# Antibody variants against archaeal ribosomal protein L30e

The target was the archaeal 50S ribosomal protein L30e: MVDVGRVLKTTLRDGKVVIGLKKVRNAINEGSAKMVVIARNCPQREKLQKAISDKGVSCYEYPGTGVDLGYICGKPFSISTFAVIDAGGTDILKLAKKKII

The starting binder was an antibody Fv: VH: QVQLVQSGAEVKKPGSSVKVSCKASGYTFTDYPIHWVRQAPGQGLEWIGVIDPKFDETAYNQKFKGRATITADKSTSTAYMELSSLRSEDTAVYYCARDLDSPLEQIFLMDVWGQGTLVTVSS VL: QIQLTQSPSSLSASVGDRVTITCSASSSVSYIYWYQQKPGKAPKAWIYKTSNLMSGVPSRFSGSGSGTDYTLTISSLQPEDFATYYCQQHSNNQLTFGGGTKVEIK

Modelled complex:
């Protein structure tokens, strides 16, 4: 079983990540994004999800708000979305395939 | 020897701006957010805001939004706090402080503090 | 924005006394953090996540509470404990401090 909060937090610490809608879209368009994490209330969510799908990028839909996602990532600010460029040895890419254990 | 060293005391006139620096050493600057907190003479602690130097992300106390600007320069490991439209009520000691980081839990604790910078606003 | 009210604002006590400081939040919070500050010095982190002592904090200190009501207790006050203590919370990207409790020698 994957501890979602720990995986998210360690990926931001040890991996290569970009935060925010503009940077995430750029990473998708450049082909550098391996995975995108989206908060429940991410601005332009449907448009972002379409871009992710069109480029075949993995996606994890975090069930909480951007405030909740920032908190679980150990950050004192909101995170609407972030893109993983390099997992840094974490199991974050498994979240896209995470289902019932 | 984790250390935060702040710029020296300043005397300012009302309506002007002040920019306080906070130079970090003894750790990887981009791994920890930096908070700014002030304390008026004889008064308590008041949070101003925070920056994460790795991601260049900030959050502000709503009281200071529009007047406070927090920045960081990764090349010099230095955080800055600028406060504009100064008033006599802004006379205080301004502190920078490092946010404790833990991969296991969310900890929002200011574990290392700078020595403080006295800003005096008088006409 | 959650407000923290500390009680008392100041107290006088003798060495050896049991001291209790309260911190009440205007709405429920997950954790309270405590700082000790001596005159002319920056605050020091003291207790994190309600009950965890920072390294070097004497075991006579303890923290407890949940919801809106939290306490810091000193079981047997020592001369080096005379200081001002602040509580702190973080929620919704806003960090607030209590007004402080000054502990003085009687």
């Amino acid at each position: 079983m994957v501890d979602v909060g720990r995986v998210l937090k360690t990926t931001l610490r040890d991996g290569k990540v970009v935060i925010g809608l503009k940077k995430v879209r750029n990473a998708i368009n450049e082909g550098s994004a391996k995975m995108v994490v989206i908060a429940r209330n991410c601005p332009q969510r449907e448009k972002l999800q379409k871009a992710i799908s069109d480029k075949g990028v993995s996606c994890y839909e975090y069930p909480g708000t951007g405030v909740d996602l920032g908190y679980i990532c150990g950050k004192p600010f909101s995170i609407s979305t972030f893109a993983v460029i390099d997992a840094g040895g974490t199991d974050i890419l498994k979240l896209a395939k995470k289902k019932i254990i | 020897q984790v250390q935060l060293v702040q710029s020296g005391a300043e005397v300012k006139k009302p309506g002007s701006s002040v920019k306080v620096s906070c130079k970090a050493s003894g750790y990887t600057f981009t791994d920890y957010p930096i908070h700014w907190v002030r304390q008026a003479p004889g008064q308590g602690l008041e949070w101003i805001g925070v920056i994460d130097p790795k991601f260049d992300e900030t959050a502000y106390n709503q009281k200071f939004k529009g007047r406070a600007t927090i920045t960081a320069d990764k090349s010099t490991s230095t955080a800055y706090m600028e406060l504009s439209s100064l008033r006599s009520e802004d006379t205080a000691v301004y502190y920078c402080a490092r946010d404790l980081d833990s991969p296991l839990e969310q900890i929002f604790l200011m574990d290392v503090w700078g020595q403080g910078t006295l800003v005096t606003v008088s006409s | 924005q959650i407000q923290l009210t500390q009680s008392p604002s100041s107290l006088s006590a003798s060495v050896g006394d049991r001291v209790t400081i309260t911190c009440s939040a205007s709405s429920s919070v997950s954790y309270i953090y405590w700082y000790q500050q001596k005159p002319g010095k920056a605050p020091k982190a003291w207790i994190y996540k309600t009950s965890n002592l920072m390294s070097g904090v004497p075991s006579r200190f303890s923290g407890s509470g949940s919801g809106t009501d939290y306490t810091l207790t000193i079981s047997s006050l020592q001369p080096e404990d005379f200081a001002t203590y602040y509580c702190q919370q973080h929620s919704n990207n806003q960090l607030t401090f209590g007004g402080g409790t000054k502990v003085e020698i009687k």

The site centred on a target loop running from Gly74 to Ser78, along with Tyr71 and Ile72 on a neighbouring helix. Another target helix supplied Arg6, Lys9, Leu12 and Arg13, and a strand added the hydrophobic Val17 and Ile19. Numbering is sequential along each chain and follows no antibody scheme.

Nothing here was measured: the structures were predicted, and each substitution was judged by how the modelled interface responded. Every variant was built on and compared with the baseline, meaning the best design up to that point.

## 1. Heavy-chain Phe108 to Trp

In CDR-H3, heavy-chain Phe108 lay against target Tyr71, Gly74, Lys75 and Pro76. The modelled interface deteriorated with Trp, so Phe stayed.

Trp kept the loop contacts but lost target Tyr71. Elsewhere, heavy-chain Gln106 gained hydrogen bonds to that tyrosine, and heavy-chain Ala59 met target Phe77. The larger ring probably fitted less well, at a cost those additions did not repay.

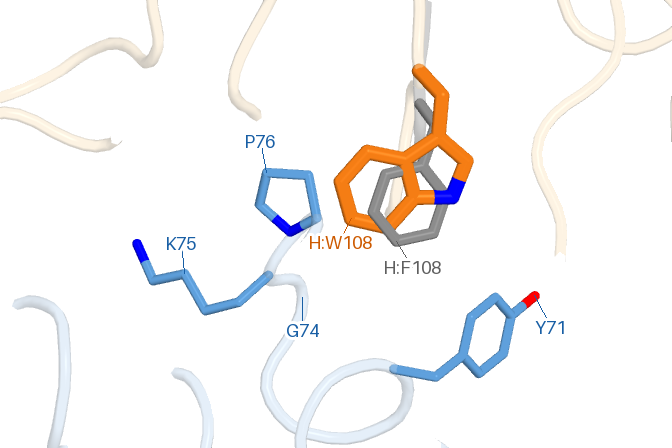
Heavy-chain Phe108 (gray) to Trp (orange), with target Tyr71, Gly74, Lys75 and Pro76 in blue. Dashes in these pictures mark polar contacts in a single prediction; a bond that most other predictions lack is treated as absent in the text.

## 2. Heavy-chain Ala59 to Gly

Heavy-chain Ala59, in CDR-H2, only grazed target Pro76 and Phe77. Removing its methyl group was predicted to be tolerated, and the baseline stood.

Gly made no lasting contact, and heavy-chain Gln106 lost its packing against target Tyr71. Neither loss appeared to matter much.

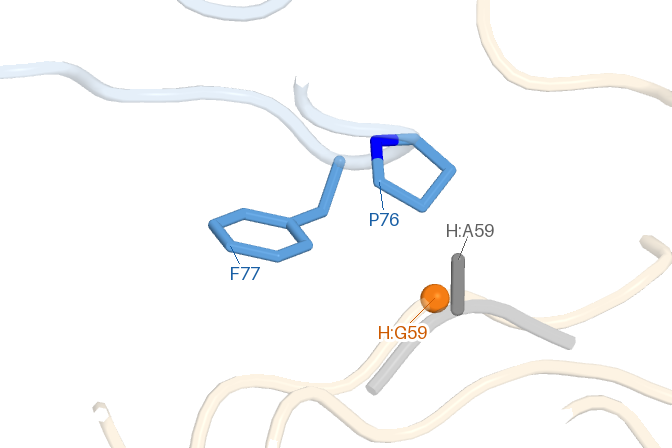
Heavy-chain Ala59 to Gly, beside target Pro76 and Phe77.

## 3. Light-chain Ser30 to Arg

Light-chain Ser30 sat in CDR-L1 without a consistent target partner. Arg brought a predicted gain and entered the baseline.

The new side chain rested against target Tyr71. Its length likely let it span a gap that Ser could not, and both its aliphatic stem and its flat guanidinium group suit an aromatic neighbour.

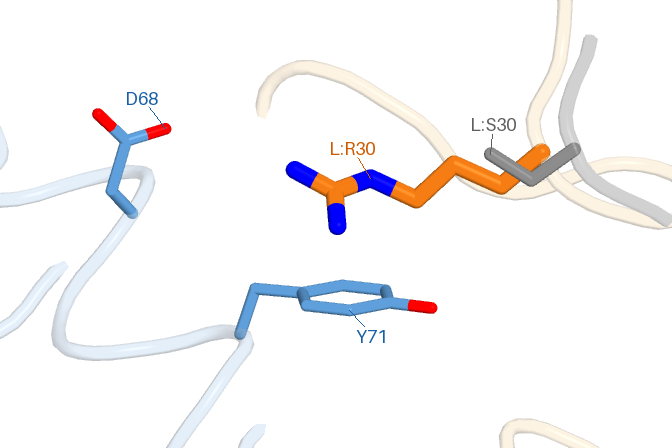
Light-chain Ser30 to Arg, with target Asp68 and Tyr71.

## 4. Light-chain Tyr31 to Ser

The next CDR-L1 residue, light-chain Tyr31, made only glancing contact with target Tyr71. Predicted affinity was essentially unchanged with Ser, and Tyr was retained.

Ser did not engage the target, which suggested that the ring had contributed little despite its size.

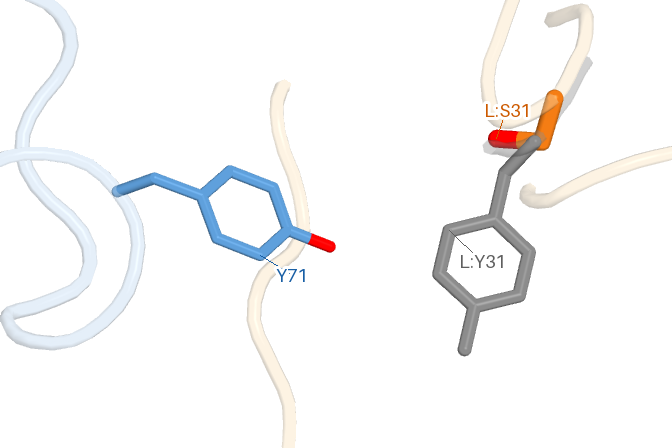
Light-chain Tyr31 to Ser, near target Tyr71.

## 5. Heavy-chain Val50 to Tyr

Heavy-chain Val50 of CDR-H2 pressed against target Pro76. Tyr was strongly disfavored by the calculation and was dropped.

No reliable bound arrangement emerged, so there were no new contacts to read. A plausible explanation was that a space suited to compact Val could not hold a long aromatic side chain.

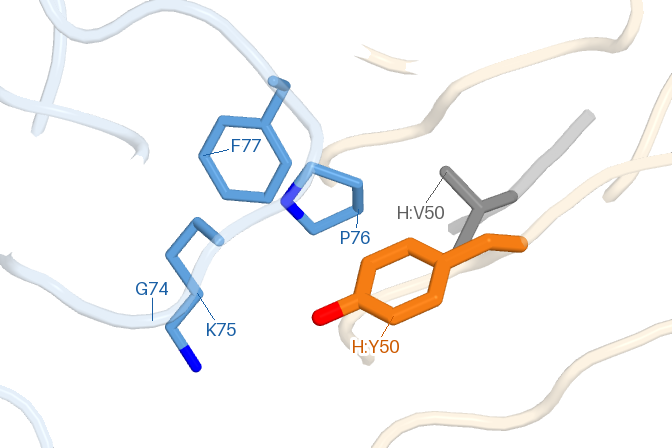
Heavy-chain Val50 to Tyr, with the target loop from Gly74 to Phe77.

## 6. Light-chain Asn93 to Arg

From CDR-L3, light-chain Asn93 touched target Phe77 and Ser78, hydrogen bonding to the serine's backbone and side chain. A large predicted loss followed the substitution, and Asn remained.

The model could not place this variant on the target with confidence. Asn offers a donor and an acceptor at short range, and the longer, charged Arg probably could not reproduce that geometry.

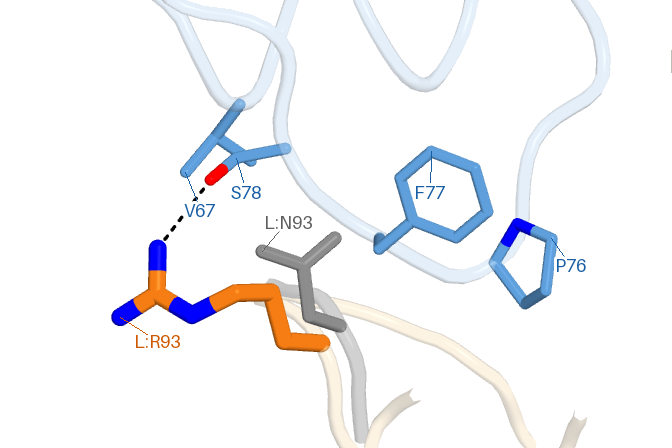
Light-chain Asn93 to Arg, among target Val67, Pro76, Phe77 and Ser78.

## 7. Light-chain His90 to Phe

Light-chain His90, also in CDR-L3, just brushed target Pro76. With Phe the modelled interface improved, and this variant became the baseline.

Phe packed against target Tyr71 and Pro76, while heavy-chain Gln106 picked up contact with target Gly74. A somewhat larger, nonpolar ring seemed a better match for those cyclic side chains than the polar imidazole.

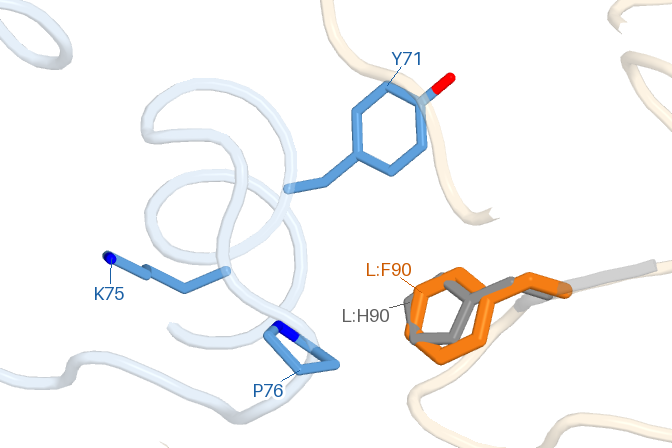
Light-chain His90 to Phe, with target Tyr71, Lys75 and Pro76.

## 8. Heavy-chain Asp99 to Leu

Heavy-chain Asp99 of CDR-H3 had marginal contact with target Pro76. Predicted affinity increased sharply with Leu, which was carried forward.

Leu settled against that proline, although heavy-chain Gln106 gave up its contact with target Gly74. Burying a carboxylate beside a nonpolar ring is costly, so a hydrocarbon of similar shape may have removed a penalty while adding packing.

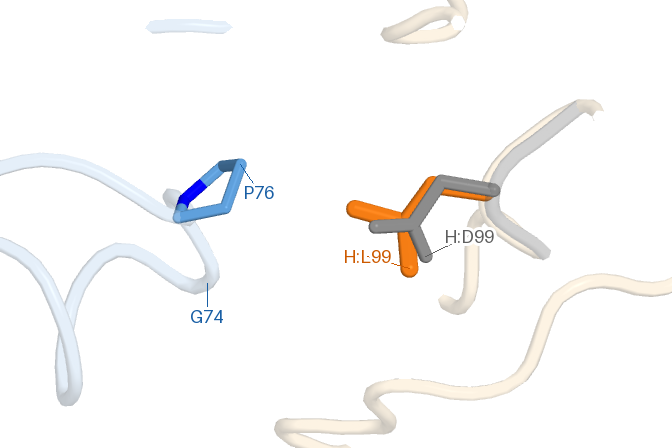
Heavy-chain Asp99 to Leu, next to target Gly74 and Pro76.

## 9. Heavy-chain Lys54 to Val

In CDR-H2, heavy-chain Lys54 hydrogen bonded to the backbone of target Leu12 and Arg13. Val was predicted to be severely damaging and was not kept.

The variant's position on the target was uncertain. Val has neither the reach nor the amino group of Lys, so the loss of those backbone bonds was the likely cause.

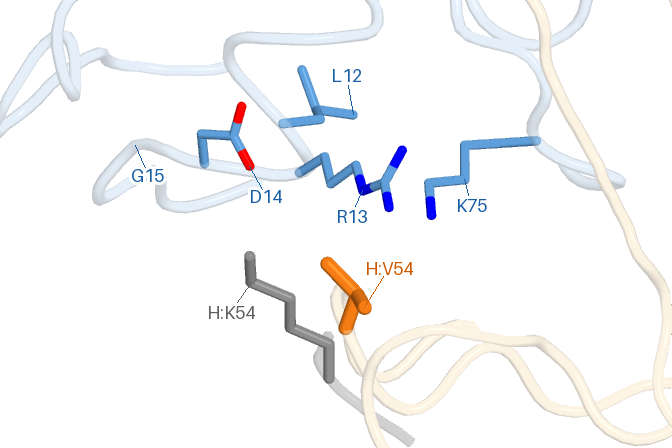
Heavy-chain Lys54 to Val, superimposed on the baseline's pose, with target Leu12, Arg13, Asp14, Gly15 and Lys75.

## 10. Heavy-chain Asp101 to Glu

Heavy-chain Asp101, in CDR-H3, formed salt bridges with target Lys9 and Arg13. The calculation had no real preference between the acids, so Asp stayed.

Glu kept target Lys9 and exchanged Arg13 for Lys75, and heavy-chain Gln106 regained target Gly74. With several basic groups nearby, either chain length could apparently find partners.

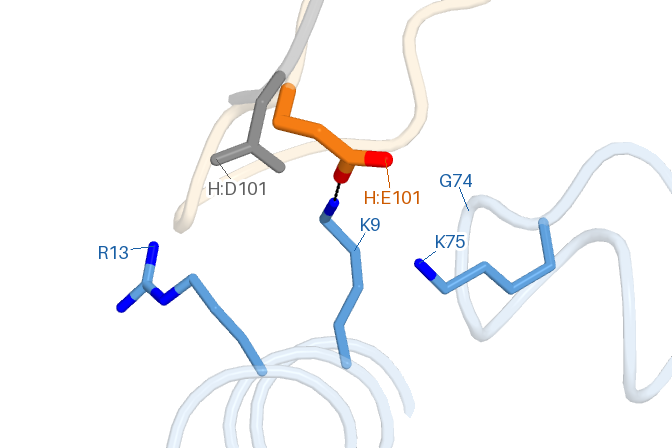
Heavy-chain Asp101 to Glu, with target Lys9, Arg13, Gly74 and Lys75.

## 11. Heavy-chain Glu57 to Tyr

Heavy-chain Glu57 of CDR-H2 leaned on target Phe77. The modelled interface deteriorated markedly with Tyr, leaving the baseline as it was.

Tyr still touched target Phe77, and it added packing against target Ile19 and a hydrogen bond to that residue's backbone. However, heavy-chain Phe108 lost target Pro76. Fitting the rigid ring may have disturbed the central packing, though the contacts did not fully explain so large a loss.

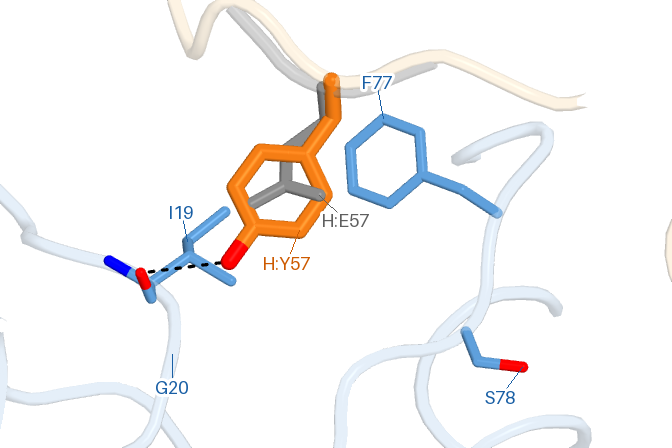
Heavy-chain Glu57 to Tyr, with target Ile19, Gly20, Phe77 and Ser78.

## 12. Heavy-chain Leu104 to Asp

In the baseline, heavy-chain Leu104 of CDR-H3 scarcely reached target Arg6. Asp gave neither a predicted gain nor a loss and was not adopted.

It did form a salt bridge with that arginine. Ion pairs compete with water, which may be why this one brought no net benefit.

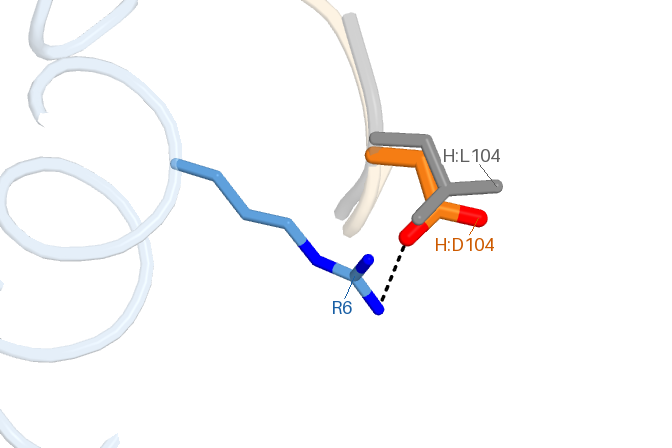
Heavy-chain Leu104 to Asp, beside target Arg6.

## 13. Heavy-chain Tyr32 to His

Heavy-chain Tyr32, in CDR-H1, had no persistent contact with the target. Predicted affinity held about level with His, and Tyr was kept.

His likewise found no partner, consistent with a side chain lying outside the working interface.

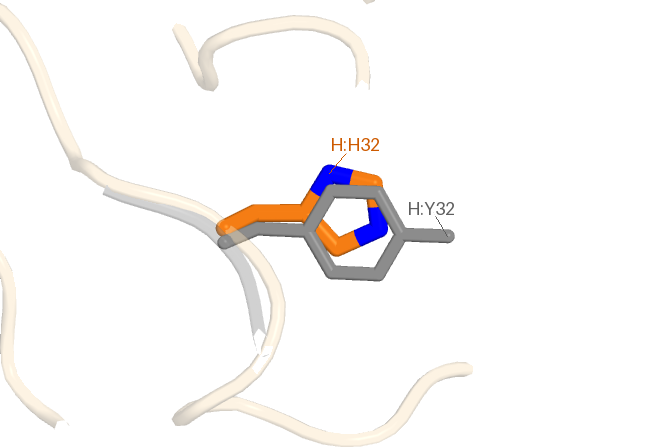
Heavy-chain Tyr32 to His, with no target residue near enough to draw.

## 14. Heavy-chain Glu57 to Met

Heavy-chain Glu57, still resting on target Phe77, was this time replaced by Met. The substitution was predicted to be tolerated without advantage, so Glu remained.

Met contacted target Ile19 and Phe77. Since Tyr had also reached Ile19, that contact alone did not appear to help. The flexible Met probably adapted to a space where the bulky ring could not.

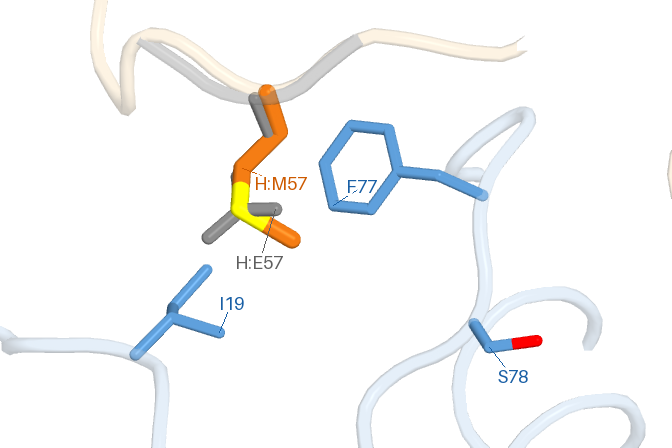
Heavy-chain Glu57 to Met, with target Ile19, Phe77 and Ser78.

## 15. Heavy-chain Phe55 to Thr

Heavy-chain Phe55 of CDR-H2 covered target Leu12, Val17 and Ile19. Predicted affinity decreased steeply with Thr, and Phe was retained.

Thr touched only target Ile19. The small, partly polar side chain presumably left much of this hydrophobic patch uncovered.

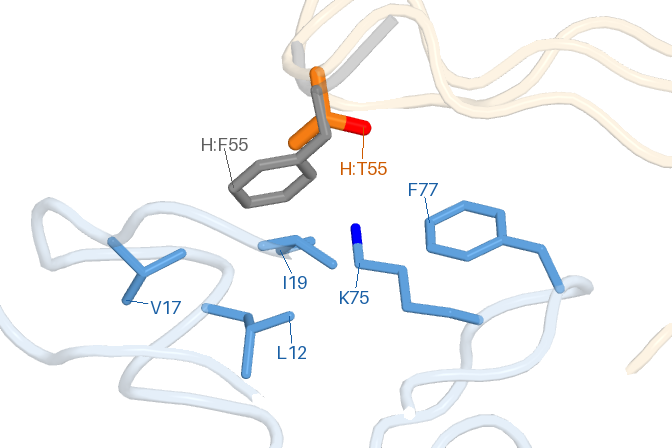
Heavy-chain Phe55 to Thr, with target Leu12, Val17, Ile19, Lys75 and Phe77.

## The best design and what the predictions favored

The best design combined light-chain Ser30 to Arg, light-chain His90 to Phe and heavy-chain Asp99 to Leu. Its interface was confidently predicted, and the calculation favored it far above the start.

Its sequence was: VH: QVQLVQSGAEVKKPGSSVKVSCKASGYTFTDYPIHWVRQAPGQGLEWIGVIDPKFDETAYNQKFKGRATITADKSTSTAYMELSSLRSEDTAVYYCARLLDSPLEQIFLMDVWGQGTLVTVSS VL: QIQLTQSPSSLSASVGDRVTITCSASSSVRYIYWYQQKPGKAPKAWIYKTSNLMSGVPSRFSGSGSGTDYTLTISSLQPEDFATYYCQQFSNNQLTFGGGTKVEIK

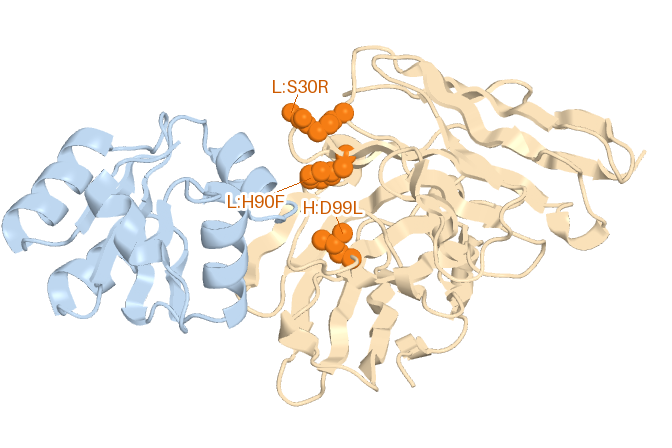
The whole final complex, with the target in pale blue, the binder in pale orange and the side chains that differ from the start as orange spheres.

Above all, the predictions favored well-fitted nonpolar side chains around target Pro76: Val50, Leu99 and Phe108 of the heavy chain, and Phe90 of the light chain. Target Tyr71 offered further packing, which light-chain Arg30 was long enough to reach. The patch of target Leu12, Val17 and Ile19 called for a large hydrophobic residue such as heavy-chain Phe55.

Among polar residues, the predictions favored keeping heavy-chain Lys54, a long donor to the target backbone, and light-chain Asn93, a short amide beside target Ser78. Salt bridges seemed more forgiving: either acid served at heavy-chain position 101, and a new pairing with target Arg6 added nothing evident.

The changes to avoid, by these calculations, were shrinking heavy-chain Lys54 or Phe55, putting Arg in place of light-chain Asn93, and introducing bulkier rings at heavy-chain positions 50, 57 and 108, where the existing side chains already met the target loop.